User: The target is the putative tyrosine-protein phosphatase OCA1 from Meyerozyma guilliermondii.

Target sequence: MSRKVVQPPSLRIIPPLNFCPVEKQLYRSGQPSIINQSFLQDLNLKTIIWLASEEPQEEFLDYCSMNSINIEFVGMINDDYSYQNVNPWDSLNETTIKKALELICDRNNYPMLVCCGMGRHRTGTVIGCLRRLQGWNLASVSEEYRRFTGARGGRILVELLIEGFDISTVEIGSGKGSSMARKKR

Starting minibinder: GEEEFAKELLEKARELAKIYKKTGISKKEVFERAKKVFIKLFKKYGLGIDTDDEDVTDVSFLKDDFLKDIPTISYALFMMELKKLLQ

Predicted starting complex, target first:
């Protein structure tokens, strides 16, 4: 059933908020929705790392399913009913950051998008920790993070979190062809 | 500001670790206390959120993902530092 709604020409290609390449076939953004599907189609995404705590739009889930895009719900709450998971701000921690980094370090997941609500702080934390795995100095890590924080600017809390994350706990499969396998942990 | 909030978070993590080592309470008890300490500090600093609501731990009512990020990031920093100190 085709749609009969006339689209203005300029609305077909709408990137998600804060969209940017991180490196080849690795992207970051705020939370995508169905209005972004024409833009995302050209990226040929295989995996989306979903750091936001709320579920995607139903239409966006349908789009991902139809295009065989795997959404990894790293930031989801209520995955374990027995927990009474009433603590939504505990959705970013050592475990979730490690999981995100392990997914990023597996080339079989590429092309890949990493996103949270606005693509600023949760996304910035994960990408910042990735840059530490890659051996970037902290000044360079902070500079990249600050590019995406909008008018409010960088957050000392995020910078301290990135600095304090123990990258040695990240399990990277040796010999899987990841350039990160040769970096200090 | 945020810098003072971060400093006090780290100070409270050290205080909790000291209590843990001195009294021998379980790690579970330490983390339960940590959650209460975090809520108190977050309310004290009022980082862009009107927190007259006593249950800061439930921010699901907030529609702005930006406001959700502040508690998430600061809690992560606090808990990671505390966990390091308990090792």
């Amino acid at each position: 059933m085709s749609r009969k709604v006339v689209q203005p020409p300029s609305l077909r290609i709408i990137p998600p908020l804060n969209f940017c390449p991180v490196e080849k076939q690795l992207y970051r953004s705020g939370q995508p929705s169905i209005i972004n599907q024409s833009f995302l189609q050209d990226l040929n995404l295989k995996t989306i790392i979903w750091l936001a705590s709320e579920e995607p739009q139903e239409e966006f889930l349908d789009y991902c399913s139809m295009n065989s895009i795997n959404i990894e719900f790293v930031g989801m709450i209520n995955d374990d009913y027995s927990y009474q998971n009433v603590n939504p701000w505990d959705s970013l921690n050592e475990t979730t950051i490690k999981k995100a980094l392990e997914l990023i370090c597996d080339r079989n997941n590429y092309p890949m998008l990493v996103c949270c609500g606005m693509g600023r702080h949760r996304t910035g934390t994960v990408i910042g920790c990735l840059r530490r795995l890659q051996g970037w100095n902290l000044a360079s890590v902070s500079e990249e993070y600050r590019r995406f924080t909008g008018a409010r600017g960088g957050r000392i809390l995020v910078e301290l979190l990135i600095e304090g994350f123990d990258i040695s706990t990240v399990e990277i499969g040796s010999g899987k062809g990841s350039s990160m396998a040769r970096k200090k942990r | 500001g945020e810098e003072e909030f971060a400093k006090e978070l780290l100070e409270k993590a050290r205080e909790l670790a000291k209590i843990y080592k001195k009294t021998g309470i379980s790690k579970k008890e330490v983390f339960e206390r940590a959650k209460k300490v975090f809520i108190k500090l977050f309310k004290k600093y009022g980082l862009g959120i009107d927190t007259d609501d006593e249950d800061v731990t439930d921010v699901s009512f907030l529609k702005d993902d930006f406001l959700k990020d502040i508690p998430t990031i600061s809690y992560a920093l606090f808990m990671m530092e505390l966990k390091k100190l308990l090792q």

All structures and binding effects here are a model's predictions, with nothing measured. How does a variant with K35T and V59I fare?

Reply: It is a far poorer predicted binder than the start, which remains the incumbent. Originally, binder V59 rests against target W89, and binder K35 grazes target N87. The variant cannot be placed reliably on the target, so there are no new contacts to explain the drop or show which edit causes it.

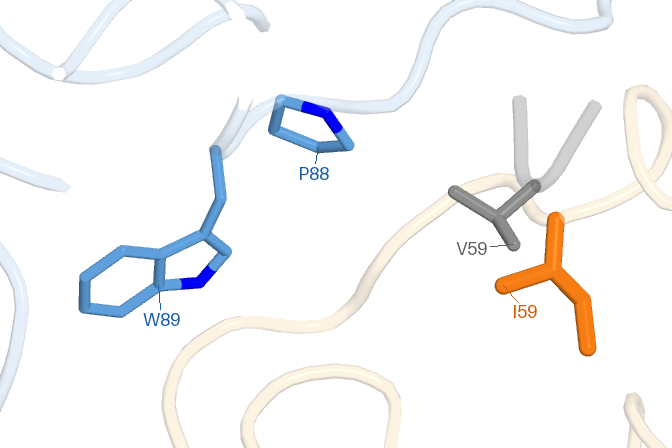
V59I is shown near target P88 and W89, with the old side chain gray, the new one orange and target residues blue. Only one of the repeated predictions is pictured each time, with dashes for its possible hydrogen bonds; the description keeps to bonds found in a majority of the models.

User: What does K68R do?

Reply: K68R is predicted to improve binding and is carried forward. In binder helix 4, the lysine only skims target E54 and R122, whereas arginine forms a salt bridge with E54. Its longer reach and broad charged tip probably suit that carboxylate better.

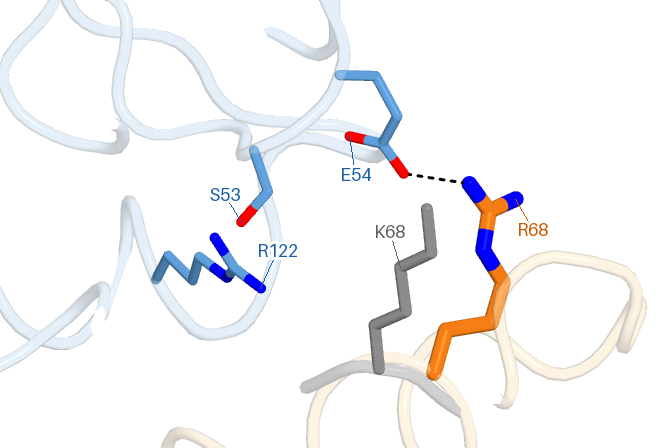
K68R appears with target S53, E54 and R122.

User: What about E32K with P71A?

Reply: This variant is superior by the score and becomes the incumbent. Binder position 32, in helix 2, has no lasting target contact with either side chain. In helix 4, A71 sits against target W89, which the incumbent's proline hardly reaches. Alanine also restores a backbone NH and may steady the helix, though this pair alone cannot assign credit.

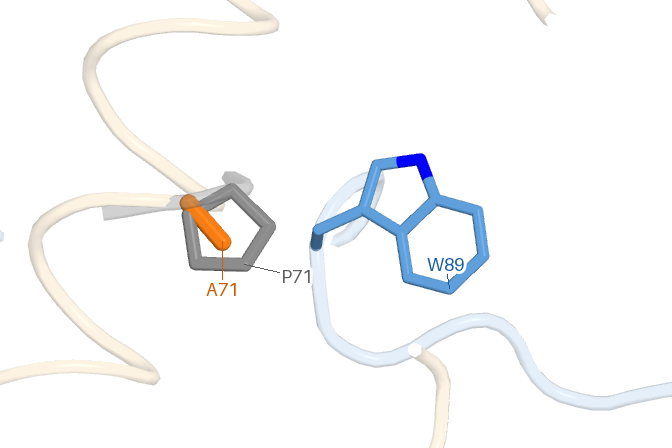
P71A is drawn beside target W89.

User: And K35Q, D65P and E81W together?

Reply: They give a slightly better predicted binder, and all three are kept. Q35, in binder helix 2, retains contact with target W89 and adds a hydrogen bond to N87. At the start of helix 4, P65 still meets target M118 but removes a negative charge near target E54, plausibly easing repulsion. Binder W81 brushes target L160, where glutamate had no stable contact. Any of these could supply the small gain.

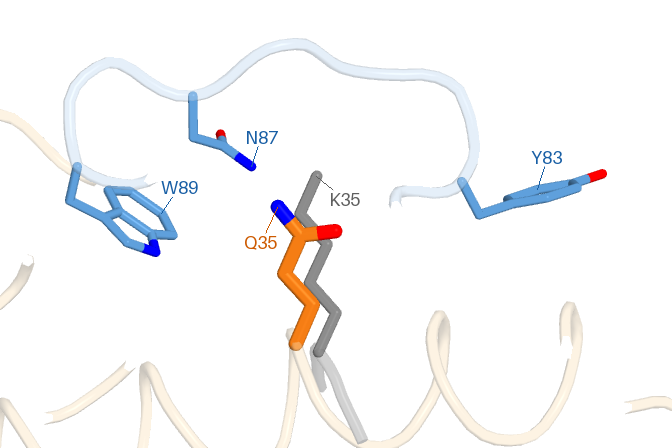
K35Q is shown among target Y83, N87 and W89.

User: How do D64W, M80Y and K83V compare?

Reply: They are predicted to impair binding severely and are dropped. The binder loses two salt bridges, from loop residue D64 to target R152 and from helix 4 residue K83 to target D79. Its Y80 keeps methionine's contacts with target E94, L161 and G164, adding F165 and hydrogen bonds to the backbone of G164 and D166. The lost charge pairs or an awkward fit for the ring may outweigh those additions.

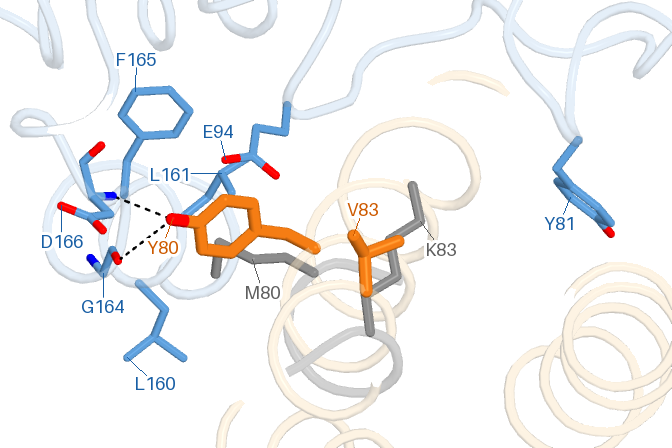
M80Y and K83V appear with target Y81, E94, L161, G164, F165 and D166.

User: What happens with G46Y and D64N?

Reply: Predicted binding is essentially unchanged, so the incumbent stays. Y46, in binder helix 2, makes a glancing contact with target L157 that glycine lacked. Binder N64 gives up the salt bridge to target R152, suggesting that this bridge is dispensable, unless other changes compensate.

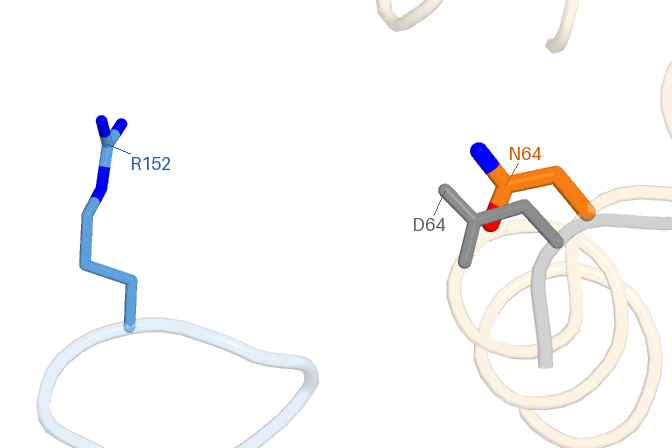
D64N is drawn with target R152.

User: What about F5M alone?

Reply: It ties with the incumbent and is not adopted. F5, in binder helix 1, lies against target L157, while methionine scarcely reaches it. Elsewhere, binder M79 gains contact with target Y81, while binder K83 and K84 lose their bonds to target D79 and G164. The ring appears replaceable here.

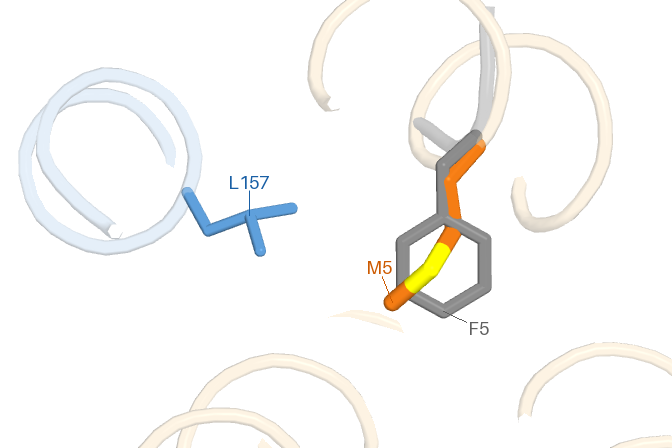
F5M is shown beside target L157.

User: How do K22T, F66E and M79I fare?

Reply: They come out about level by the score, leaving the incumbent in place. In binder helix 4, F66 leans on target R152 and G153, while E66 forms salt bridges with R152 and R155. Either a ring or an acid may therefore suit this arginine patch. Binder I79 meets target Y81 more fully than methionine does, and position 22 in helix 1 stays off the interface.

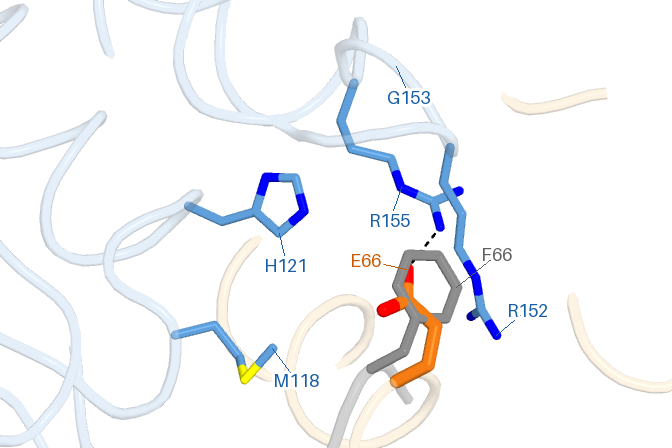
F66E appears with target M118, H121, R152, G153 and R155.

User: And E2H, K28F and F66Q?

Reply: That variant is a poorer predicted binder and is set aside. E2, in binder helix 1, hydrogen-bonds to the target backbone from G154 through L157, where a helix begins. Histidine keeps only the bond to G154. A carboxylate suits the exposed NH groups at a helix's start, so its removal may matter. However, binder Q66 also loses the ring's contacts with target R152 and G153, while F28 in helix 2 settles more fully against target Y83.

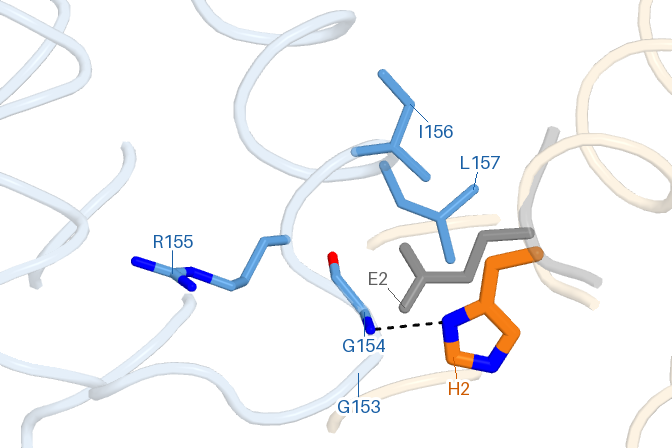
E2H is shown along target G153 through L157.

User: What comes of K32E, T72E and M80L?

Reply: The set is inferior by the score and is not kept. T72, in binder helix 4, hydrogen-bonds to the backbone of target W89 and touches L92. Glutamate trades those for a hydrogen bond to target S91 and a salt bridge with R122. Binder L80 loses target E94 and L161, and position 32 remains unengaged. Partly burying a charge at 72 or loosening the fit at 80 could be responsible.

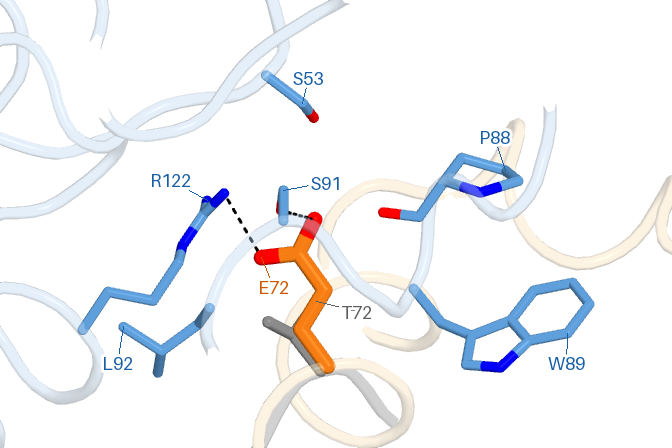
T72E is drawn among target W89, S91, L92 and R122.

User: What does K84T do by itself?

Reply: K84T is predicted to impair binding, so lysine stays. Near the end of binder helix 4, K84 hydrogen-bonds to the backbone of target G164, while the shorter threonine has no persistent contact. Reach may matter, but that bond also disappears with F5M at no evident cost, so its loss is an incomplete explanation.

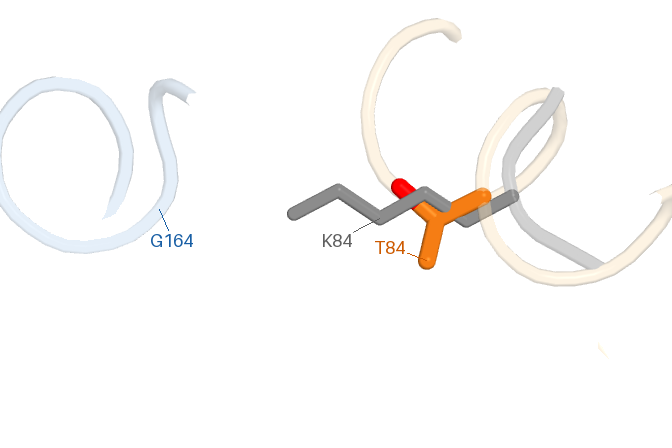
K84T appears near target G164.

User: And L77W?

Reply: Tryptophan makes a poorer predicted binder, and the incumbent keeps leucine. Both side chains, from binder helix 4, contact target L157, L160 and L161, so the partners alone do not explain the result. The bulky ring may fit this leucine patch less comfortably, which would agree with binder E2 losing its backbone bonds to target G154 and R155.

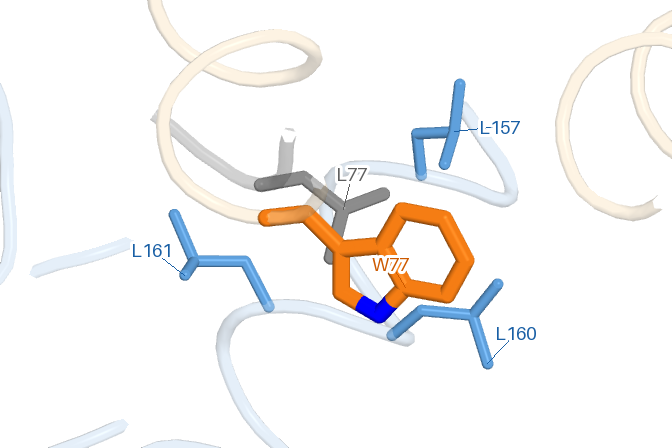
L77W is shown against target L157, L160 and L161.

User: What about K32E on its own?

Reply: It makes no appreciable predicted difference, and K32 is retained. Neither side chain at this binder position holds a target contact. Since this reverses E32K without penalty, P71A probably supplied that earlier gain. Likewise, the loss with K32E, T72E and M80L likely comes from one or both of the helix 4 edits.

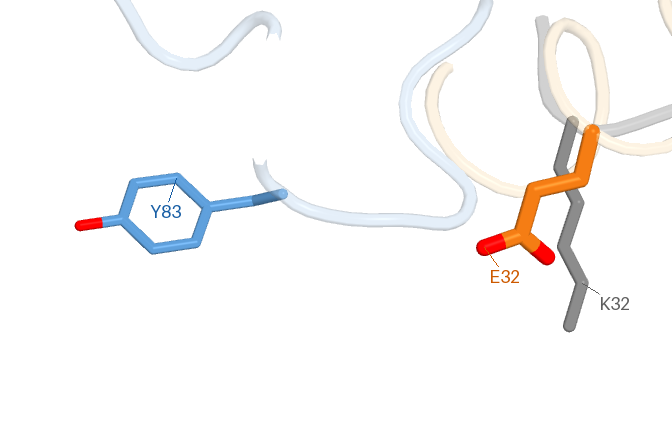
K32E is drawn with target Y83.

User: How do L62M, P65F and F66E compare?

Reply: By the score they are inferior, and none is carried forward. In binder helix 3, M62 keeps target W89 but loses leucine's contact with P88. Binder F65 adds target E54 to proline's contact with M118, and binder E66 moves from target R152 and G153 to salt bridges with R120 and R155. F66E was tolerated in another combination, which points tentatively to position 62 or 65.

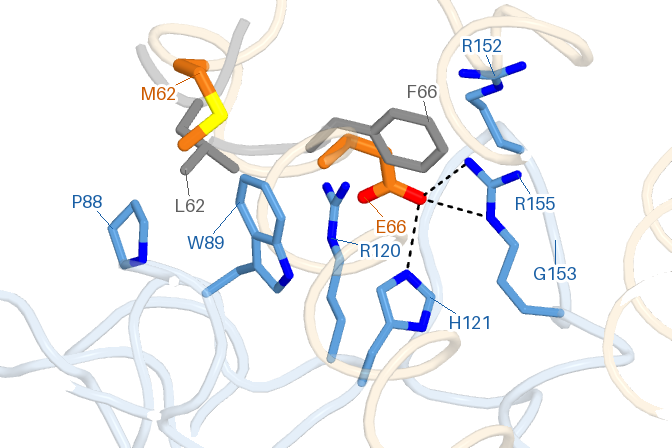
F66E and L62M appear with target P88, W89, R120, H121, R152 and R155.

User: What happens with P65W and M80T?

Reply: The pair is predicted to impair binding, so the incumbent holds. Binder W65 touches target M118 just as proline does, but T80 reaches only target G164, losing E94 and L161. Threonine is short, polar and less favorable in helices, so it may be a weak substitute for methionine, although the tryptophan could contribute too.

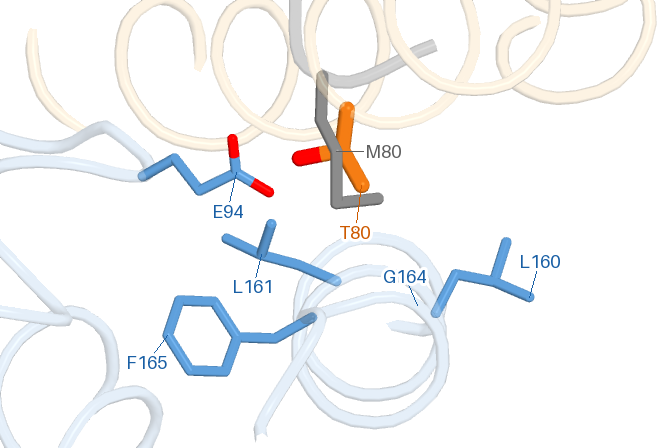
M80T is shown among target E94, L160, L161, G164 and F165.

User: And K32F with P65F?

Reply: This is a poorer predicted binder and is discarded. Binder position 32 still has no regular partner, while F65 spreads from target M118 onto E54 and G117. The added contacts do not explain a loss. Proline's compact, rigid shape may suit the start of helix 4 better than an aromatic side chain, but the edit is not isolated.

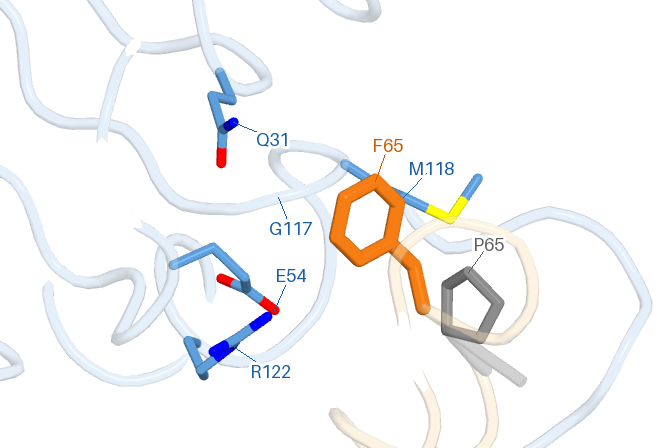
P65F is drawn with target Q31, E54, G117, M118 and R122.

User: What do D69F and M80I do?

Reply: They are far inferior by the score and are rejected. D69, in binder helix 4, touches target H121 and forms a salt bridge with R122. Phenylalanine meets target H121 and R155 but cannot pair with a charge in that way. Binder I80 keeps methionine's partners and adds target F165, and the whole binder shifts position. The lost bridge is a plausible cause, though the branched isoleucine may share the blame.

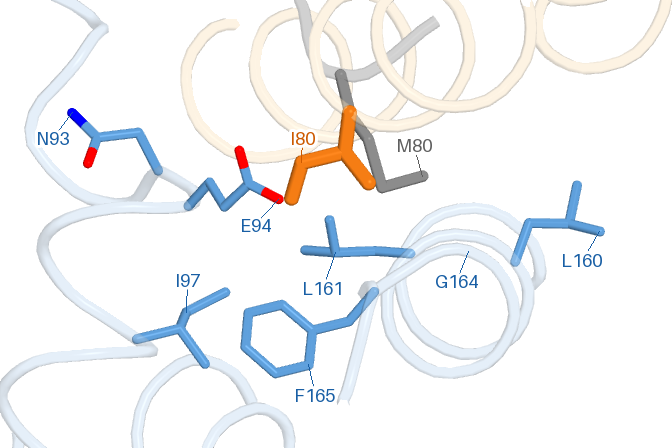
M80I appears among target E94, L160, L161, G164 and F165.

User: How about P65E, F66R and M80L?

Reply: Together they are predicted to impair binding, and the incumbent stands. Binder E65 loses target M118 and places a negative charge near target E54. Binder R66 loses phenylalanine's contacts, perhaps repelled by the target's arginines. Binder L80 again keeps target G164 without E94 or L161. Each edit has a plausible cost, and their shares cannot be separated.

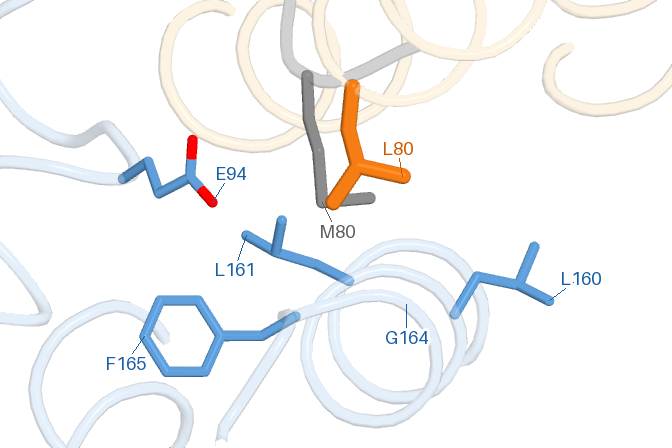
M80L is shown with target E94, L160, L161, G164 and F165.

User: Which design ranks highest overall?

Reply: The one carrying E32K, K35Q, D65P, K68R, P71A and E81W, a far better predicted binder than the start, with a confidently modelled interface.

Its sequence: GEEEFAKELLEKARELAKIYKKTGISKKEVFKRAQKVFIKLFKKYGLGIDTDDEDVTDVSFLKDPFLRDIATISYALFMMWLKKLLQ

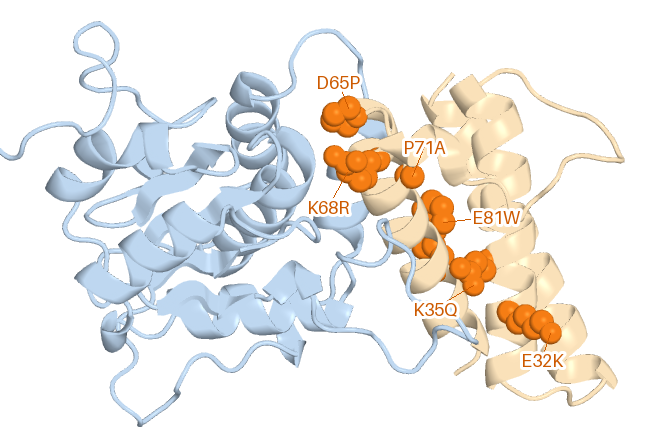
The whole complex shows the target in pale blue and the binder in pale orange, with side chains that differ from the start as orange spheres.

User: What does this target want from a binder?

Reply: The predictions favor two largely hydrophobic contact areas. Target W89 is surrounded by binder F38, I39, V59, L62, T72 and Y75, with Q35 also hydrogen-bonding to target N87. Alanine appears preferable to proline at nearby binder position 71. The target's L157, L160 and L161 patch takes binder I73, A76, L77 and M80. Leucine is favored over tryptophan at 77, and flexible methionine looks safest at 80, although every replacement there comes with other edits.

Around these areas, the predictions favor matched polar groups: arginine at binder 68 for target E54, an acid at 69 for target R122, glutamate at 2 for the target backbone at G154 through L157, and lysine over threonine at 84. Single edits support the choices at 68 and 84, while the others are inferred from combinations. Binder positions 5, 32, 64 and 66 tolerate at least some change.

The combined edits also argue, less firmly, against aromatic or acidic residues at binder 65, positive charge at 66, glutamate at 72, and pairing K35T with V59I. Extra bulk and extra contacts do not reliably improve predicted binding, which seems to depend more on matching local shape and charge.